Scientist: The target is the BON domain of an uncharacterized Anaplasma centrale protein from the gshII 5' region: DDAAILIKINKELFQHGIFSSITVRVSEGRVLLTGTVDSPDKRLKAERVAWQQSEVKEVVNEIAVDK

The starting binder is a nanobody: EVQLVESGGGLVQPGRSLTLSCAASGFTFSDNIMGWYRQAPGKQRELVAAINSDGTYYADSVKGRFTISRDNAKNSIYLQMNSLRPEDTALYYCALWGVPTYGGIVTNEQYWGQGTQVTVSS

Folding the sequences together gives this model.
């Protein structure tokens, strides 16, 4: 379910040290990522983490990169 | 409603120790991330430490000196601050990530308390 998806994404973001700058919203297996990170690598990593969850049907990445 | 109440701040001399506490209420969850931010005058808010069921995170500036811990039965987290330095002077905020919202959308929004002041000075 959507709560399980959020928990797994949070755990992965936590392990990568980027959880605090990213807001994750989950509805019906669709994941929306927002927030601001300081590099494109962090933005890409967040999207990769979201897609790694087997129940995820869609990822929309609206994270901004602010050097 | 979610409430986070910090305590344990105060004035201490450099090299001394202090323990901060944060009691959380007003939500149901089993595996949320909780942590501590701090904000010194004229500086941006800085994540200091965070904890979840699997592990901990520390900013480089506090590694080896600060320890975060969690008591799930009391719905509380703690920050043990050792070897305090004047640059640790700041308002320390407890933070919580991620609570389900009613109505089907699940989000990891942040919630903060009012903060507790820590001043390290001779």
């Amino acid at each position: 379910d959507d709560a399980a998806i959020l928990i797994k994404i949070n755990k992965e973001l936590f392990q990568h040290g980027i959880f605090s700058s990213i807001t994750v919203r989950v509805s019906e297996g669709r994941v929306l990522l927002t927030g601001t990170v300081d590099s494109p690598d962090k933005r890409l990593k967040a999207e990769r983490v979201a897609w790694q969850q087997s129940e995820v049907k869609e990822v929309v990445n609206e994270i901004a990169v602010d050097k | 409603e979610v409430q986070l109440v910090e305590s344990g701040g105060g004035l201490v001399q450099p090299g001394r120790s202090l323990t901060l506490s944060c009691a959380a209420s007003g939500f149901t969850f089993s595996d949320n991330i909780m942590g501590w931010y701090r904000q010194a005058p004229g500086k941006q808010r800085e994540l200091v430490a965070a904890i979840n069921s699997d592990g901990t995170y520390y900013a480089d500036s506090v590694k080896g000196r600060f320890t975060i811990s969690r008591d799930n039965a009391k719905n509380s987290i703690y920050l043990q601050m050792n070897s305090l330095r004047p640059e640790d002077t700041a308002l320390y905020y407890c933070a919580l990530w991620g609570v389900p919202t009613y109505g089907g959308i699940v989000t990891n929004e942040q919630y903060w308390g009012q903060g507790t002041q820590v001043t390290v000075s001779s």

Numbering each chain sequentially, how does it sit?

Colleague: Binder Ile33, Leu47 and CDR2 gather around target Phe14 and Phe19, while binder Asp31 and Asp54 form salt bridges with target Lys11. CDR3 runs along the target strand at Val24 to Val26, pairing backbone to backbone. These structures and all the binding outcomes are computed, not measured.

Scientist: Call the best design so far the template. The first round changes binder tyrosine 102, which has no steady target contact, to leucine. Is that predicted to bind better?

Colleague: No, it is predicted comparable, so the template stays. Leucine finds no steady partner either, which probably explains it.

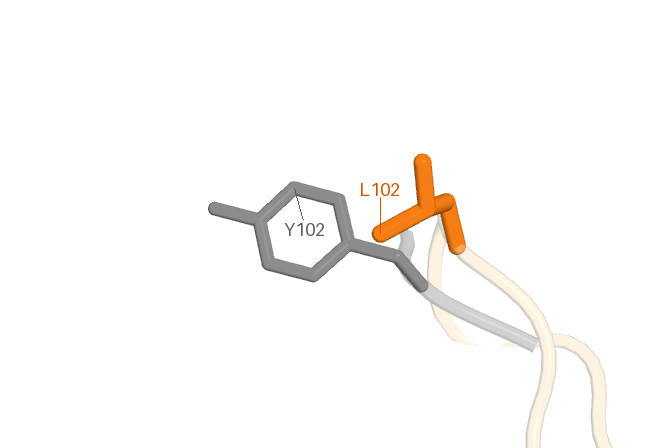
Tyrosine 102 to leucine, with the old side chain gray and the new orange; target residues, blue in close-ups, are too distant to appear here. Only one of the repeated predictions is pictured each time, with dashes for its possible hydrogen bonds; the description keeps to bonds found in a majority of the models.

Scientist: Binder Tyr57 rests on target Phe14. Rank tyrosine 57 to lysine against the template.

Colleague: The variant is predicted slightly stronger and becomes the template. Lysine still touches target Phe14 and reaches Gln15, hydrogen bonding to its backbone. Binder Ser53 also bonds to target Lys11. Either addition might supply the small gain.

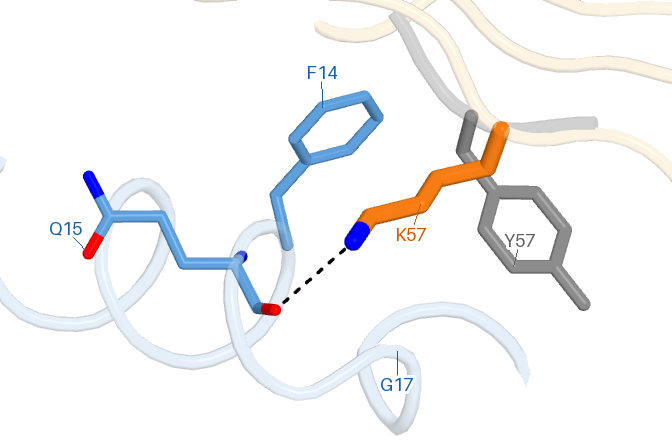
Tyrosine 57 to lysine, beside target Phe14, Gln15 and Gly17.

Scientist: Next come asparagine 52 to methionine, proline 100 to valine, tyrosine 102 to leucine and isoleucine 105 to valine. Binder Asn52 touches target Phe14, Ile105 touches target Arg25, and the others have no lasting contact. Before I order this, does it hurt binding?

Colleague: No, it is predicted to help, and all four carry forward. Met52 spans target Lys11 and Phe14, Val105 stays on target Arg25, and the other two remain free. Methionine's flexible, nonpolar chain plausibly suits the lysine stem and aromatic ring, though its effect isn't isolated.

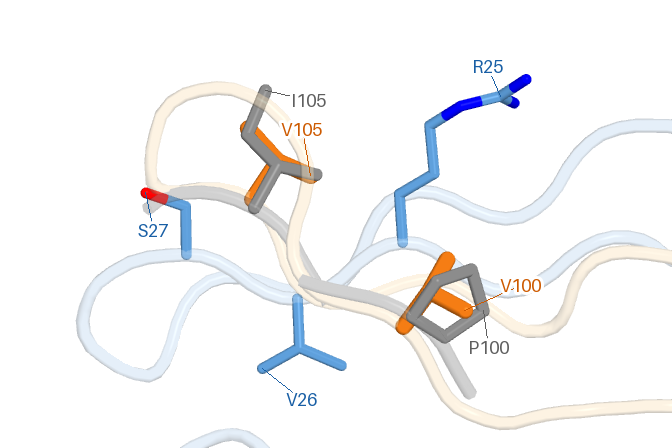
Isoleucine 105 to valine and proline 100 to valine, with target Arg25, Val26 and Ser27.

Scientist: Binder Ala50 touches target Phe19, Met52 covers target Lys11 and Phe14, and Val106 nestles against target Asp2, Ala3 and Leu6. Are alanine 50 to tryptophan, methionine 52 to valine and valine 106 to phenylalanine bad news?

Colleague: Yes, predicted binding is worse, so the template stays. Trp50 reaches target Phe14, Gln15 and Phe19, but binder Ile33 and Leu47 come off Phe19. Val52 loses target Phe14, and Phe106 loses target Leu6. The large rings may disrupt existing packing.

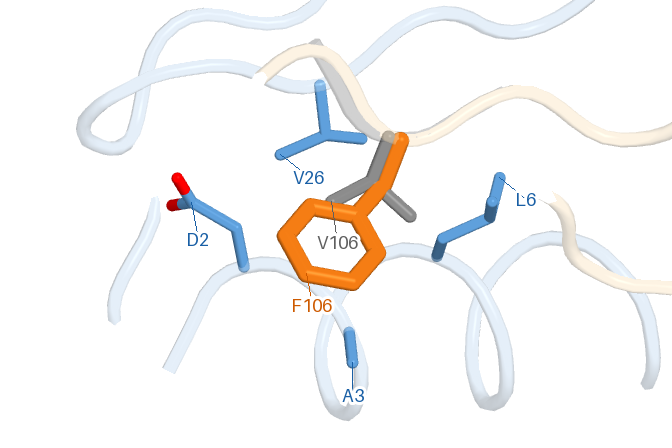
Valine 106 to phenylalanine, with target Asp2, Ala3, Leu6 and Val26.

Scientist: Binder Ile33 lies against target Phe14 and Phe19, Ala50 against that same Phe19, and Asn108 bonds to the backbone of target Val24. Do isoleucine 33 to tyrosine, alanine 50 to tyrosine and asparagine 108 to threonine make a better binder?

Colleague: No, they are predicted comparable and aren't kept. Tyr33 shifts to target Ile7, while Tyr50 meets target Phe14 and Lys11, bonding to the latter's backbone. Thr108 loses the strand bonds and only grazes target Leu6 and Asn10. Gains and losses may cancel.

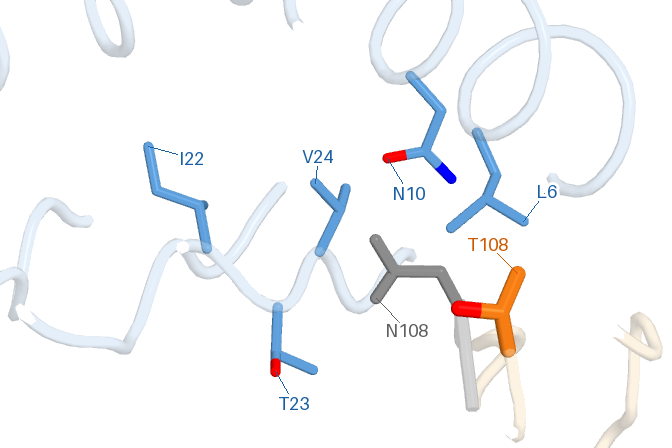
Asparagine 108 to threonine, near target Leu6, Asn10 and Val24.

Scientist: Binder Lys57 contacts target Phe14 and Gln15, while Thr107 touches target Arg25 and bonds to target Val24's backbone. Which binds more strongly, the template or lysine 57 to tyrosine with threonine 107 to tyrosine?

Colleague: The variant is predicted stronger and takes over. Tyr57 lies on target Phe14 and Gly17, and Tyr107 on target Arg25. Aromatic rings pack well against arginine, and position 57 merely undoes a slight gain, so Tyr107 is the likelier contributor, though it isn't tested alone.

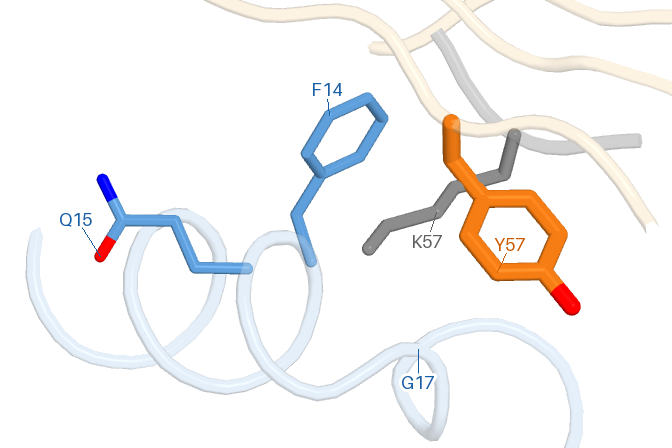
Lysine 57 to tyrosine, beside target Phe14, Gln15 and Gly17.

Scientist: This round has isoleucine 51 to leucine, valine 105 to tyrosine, tyrosine 107 to isoleucine and asparagine 108 to histidine. Binder Ile51 grazes target Phe14, Val105 and Tyr107 touch target Arg25, and Asn108 bonds to target Val24. Does the set hurt?

Colleague: Yes, predicted binding suffers badly, and it is dropped. Leu51 remains marginal, Tyr105 spreads over target Arg25 to Ser27, and Ile107 keeps that arginine. His108 trades the strand bond for one to target Asn10 and touches target Leu6. CDR3 may fit the strand less well, but no single change can be blamed.

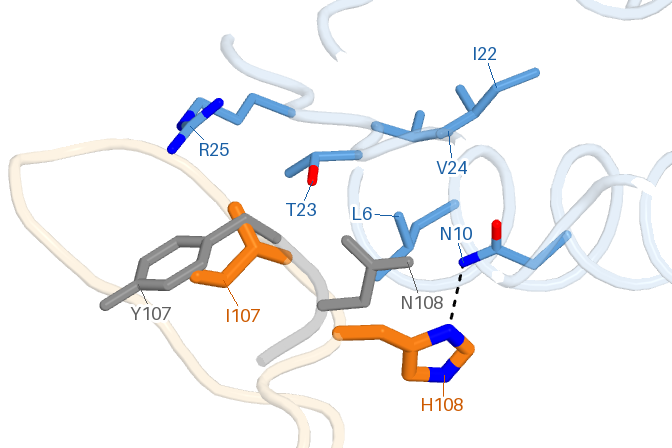
Asparagine 108 to histidine and tyrosine 107 to isoleucine, with target Leu6, Asn10, Val24 and Arg25.

Scientist: Binder Trp97 covers target Phe19 and Ser20, and Val106 meets target Asp2, Ala3 and Leu6. Is tryptophan 97 to phenylalanine with valine 106 to isoleucine bad news?

Colleague: Yes, it is predicted far worse, so the template stays. The binder can't be placed reliably on the target, leaving no contacts to explain why.

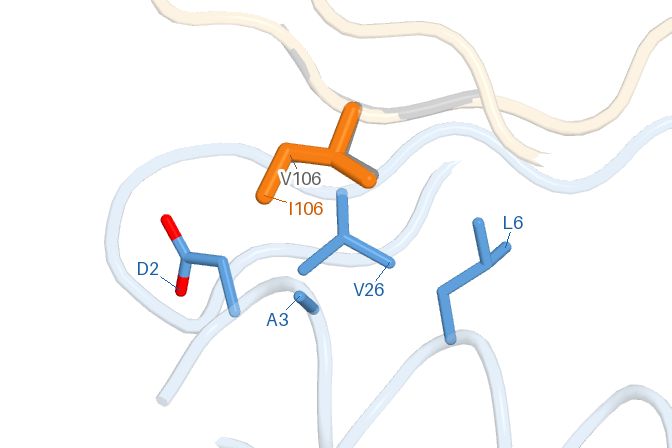
Valine 106 to isoleucine, with target Asp2, Ala3, Leu6 and Val26.

Scientist: Binder Asp54 forms a salt bridge with target Lys11. Does aspartate 54 to valine bind less well than the template?

Colleague: No, it is predicted to bind better and is kept. Valine packs against target Lys11, Phe14 and Gln15, while binder Asp31 takes up a salt bridge with that lysine. This lone change suggests that the helix face rewards nonpolar cover here more than an exposed charge pair.

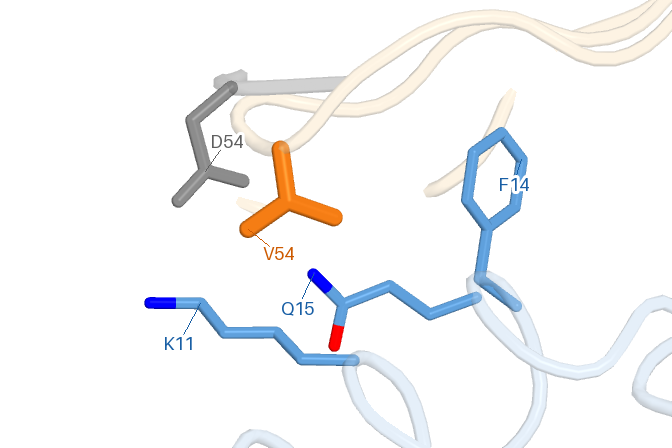
Aspartate 54 to valine, against target Lys11, Phe14 and Gln15.

Scientist: Now take tyrosine 57 to arginine, tryptophan 97 to phenylalanine and valine 106 to isoleucine. On the target, the old residues touch Phe14, the Phe19 and Ser20 pair, and the Asp2, Ala3 and Leu6 patch, respectively. Is this the better binder?

Colleague: No, it is predicted far worse and is discarded. Arg57 touches target Phe14 and Gly17 and bonds to target Gln15's backbone, while Phe97 and Ile106 keep their predecessors' partners. However, binder Asp31 loses its salt bridge, and binder Gly104 its backbone bond to target Ser27. CDR3 may shift, though the contacts hardly explain so large a drop.

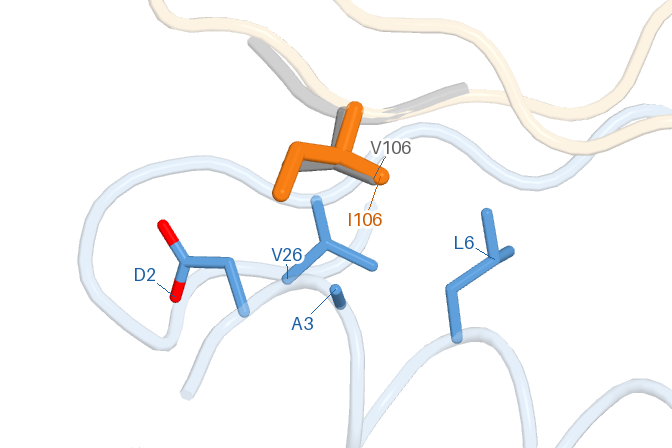
Valine 106 to isoleucine, beside target Asp2, Ala3, Leu6 and Val26.

Scientist: Binder Met52 touches target Asn10, Lys11 and Phe14, and Val106 occupies its usual patch by target Leu6. Rank methionine 52 to asparagine plus valine 106 to isoleucine against the template.

Colleague: The template is predicted far stronger and stays. Asn52 retains only target Phe14, and binder Val54 loses target Lys11 and Phe14. Ile106 keeps the same partners, yet every variant carrying it falls sharply, hinting that an extra carbon fits poorly.

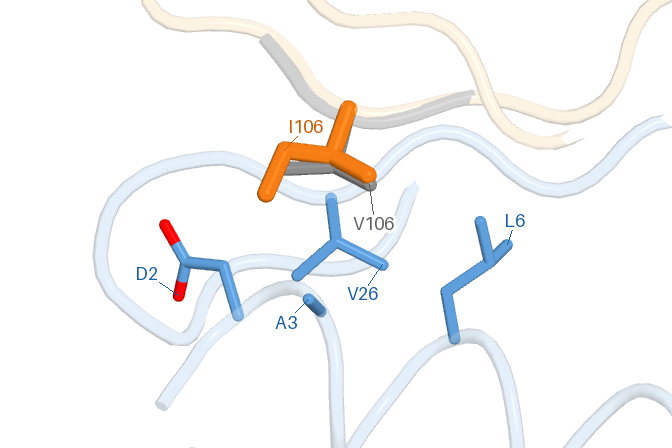
Valine 106 to isoleucine, near target Asp2, Ala3, Leu6 and Val26.

Scientist: Binder Met52 and Val54 both cover target Lys11 and Phe14, and Val105 touches target Arg25. Would methionine 52 to asparagine, valine 54 to aspartate and valine 105 to isoleucine hurt?

Colleague: Yes, predicted binding suffers, so none is kept. Asn52 again holds only target Phe14, Asp54 just brushes target Lys11, and Ile105 skims the strand. Lost nonpolar cover on the helix is a likely cause.

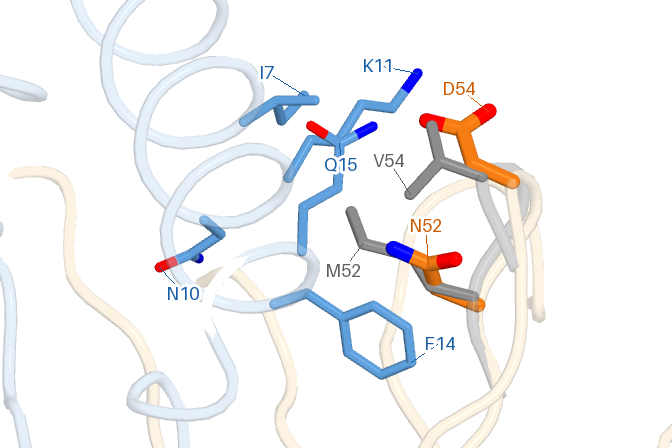
Methionine 52 to asparagine and valine 54 to aspartate, with target Asn10, Lys11, Phe14 and Gln15.

Scientist: Binder Trp97 rests on target Phe19 and Ser20, Tyr107 on target Arg25, and Asn108 bonds to target Asn10 and Val24. Are tryptophan 97 to asparagine, tyrosine 107 to leucine and asparagine 108 to methionine bad news?

Colleague: No, the prediction is good news, and this becomes the template. Asn97 has no stable contact, Leu107 lightly brushes target Leu6, Val24 and Arg25, and Met108 lies against target Asn10. Binder Val99 gains target Ile7. CDR3 may settle better against the helix, but with so much lost, the contacts don't readily explain the gain.

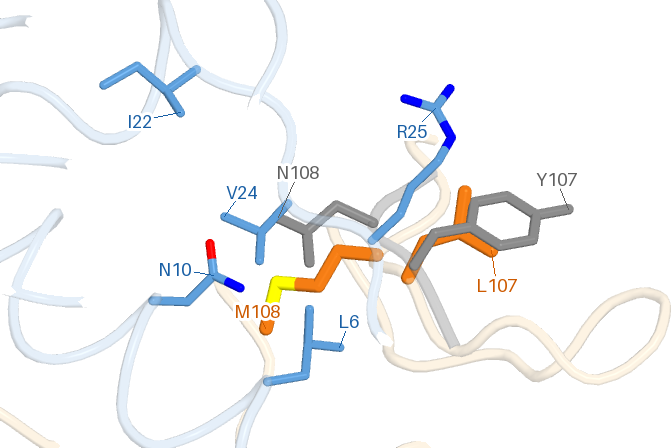
Asparagine 108 to methionine and tyrosine 107 to leucine, with target Leu6, Asn10, Val24 and Arg25.

Scientist: Consider valine 54 to aspartate, tyrosine 57 to lysine, glycine 104 to leucine and methionine 108 to asparagine. Binder Val54 covers target Lys11, Phe14 and Gln15, Tyr57 touches target Phe14 and Gly17, Gly104 bonds to target Ser27, and Met108 meets target Asn10. Does this bind less well?

Colleague: Yes, far less well in the prediction, so the template stays. Asp54 forms a salt bridge with target Lys11, Lys57 bonds to target Gln15, Leu104 keeps the backbone bond, and Asn108 bonds to target Asn10, Ile22 and Val24. Binder Asp31 loses its salt bridge. The new polar bonds may not repay the cost of shedding water, or the loop may need glycine's flexibility.

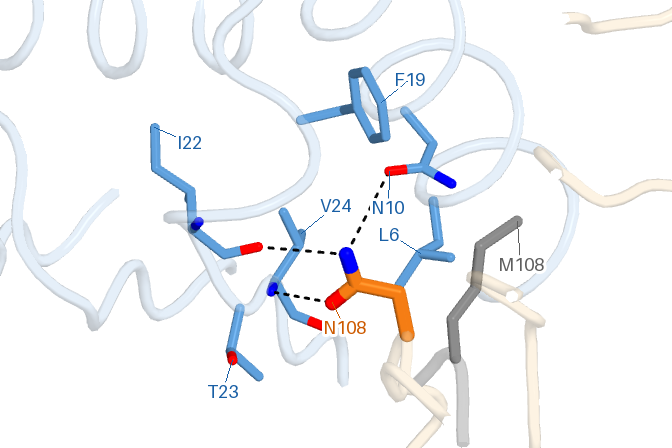
Methionine 108 to asparagine, with target Asn10, Ile22, Thr23 and Val24.

Scientist: Binder Ile51 only grazes target Phe14. Is isoleucine 51 to tyrosine predicted better?

Colleague: No, it is predicted comparable and isn't adopted. Tyrosine scarcely reaches that ring either, so this side chain probably contributes little to the interface.

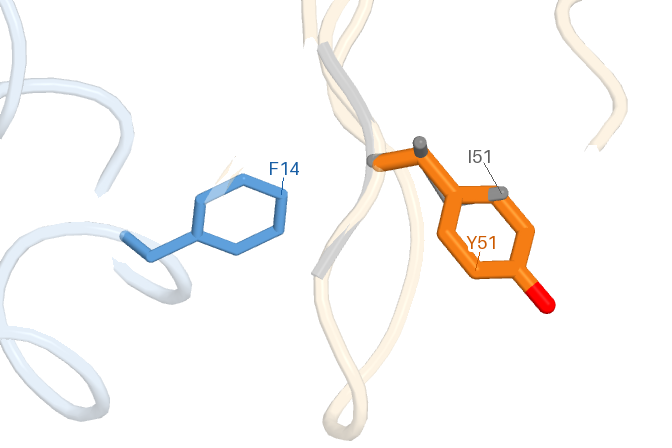
Isoleucine 51 to tyrosine, near target Phe14.

Scientist: Binder Tyr57 lies on target Phe14 and Gly17. How does tyrosine 57 to lysine rank against this template?

Colleague: Their predicted binding looks equivalent, so tyrosine stays. Lysine keeps target Phe14 and exchanges Gly17 for Gln15, bonding to its backbone. That seems an even trade here, so its earlier slight edge may depend on its neighbors.

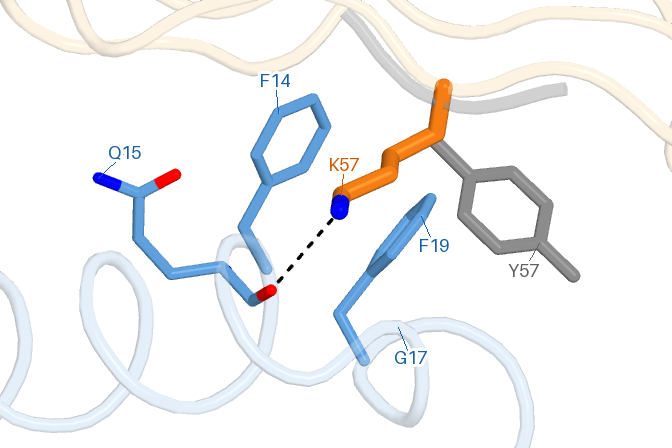
Tyrosine 57 to lysine, with target Phe14, Gln15, Gly17 and Phe19.

Scientist: Which design is best overall?

Colleague: The template from round thirteen: EVQLVESGGGLVQPGRSLTLSCAASGFTFSDNIMGWYRQAPGKQRELVAAIMSVGTYYADSVKGRFTISRDNAKNSIYLQMNSLRPEDTALYYCALNGVVTLGGVVLMEQYWGQGTQVTVSS

It differs from the start by Met52, Val54, Asn97, Val100, Leu102, Val105, Leu107 and Met108. It is predicted to bind far better, with a confidently modeled interface.

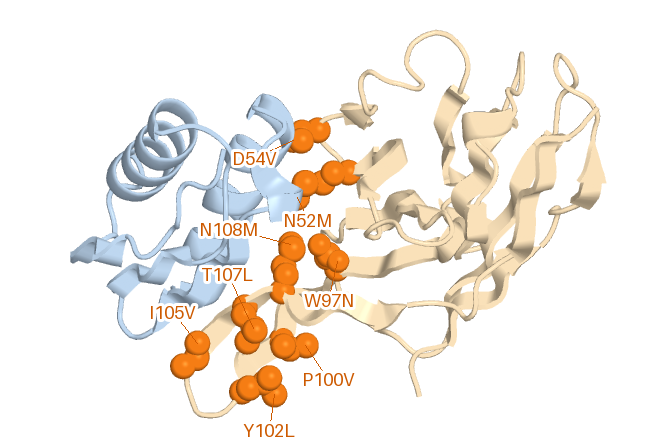
The final complex, with the target pale blue, the binder pale orange and side chains that differ from the start as orange spheres.

Scientist: So what does this target want from a binder?

Colleague: The predictions favor nonpolar cover over target Lys11, Phe14 and Gln15 from binder Met52 and Val54, with the clearest evidence for Val54. Binder Asp31 supplies the salt bridge, while Ile33, Leu47 and a small Ala50 surround target Phe19. Binder position 57 accepts tyrosine or lysine.

In CDR3, they favor keeping Gly104 and Val106, whose backbones bond to target Ser27 and Val26, with Val105 against target Arg25. Binder Asn97, Leu107 and Met108 are favored as a set, while positions 51 and 102 seem to offer little. They argue against returning 52 and 54 to short polar residues and against enlarging Val106, although that change is never tested alone. Extra hydrogen bonds don't by themselves signal stronger predicted binding.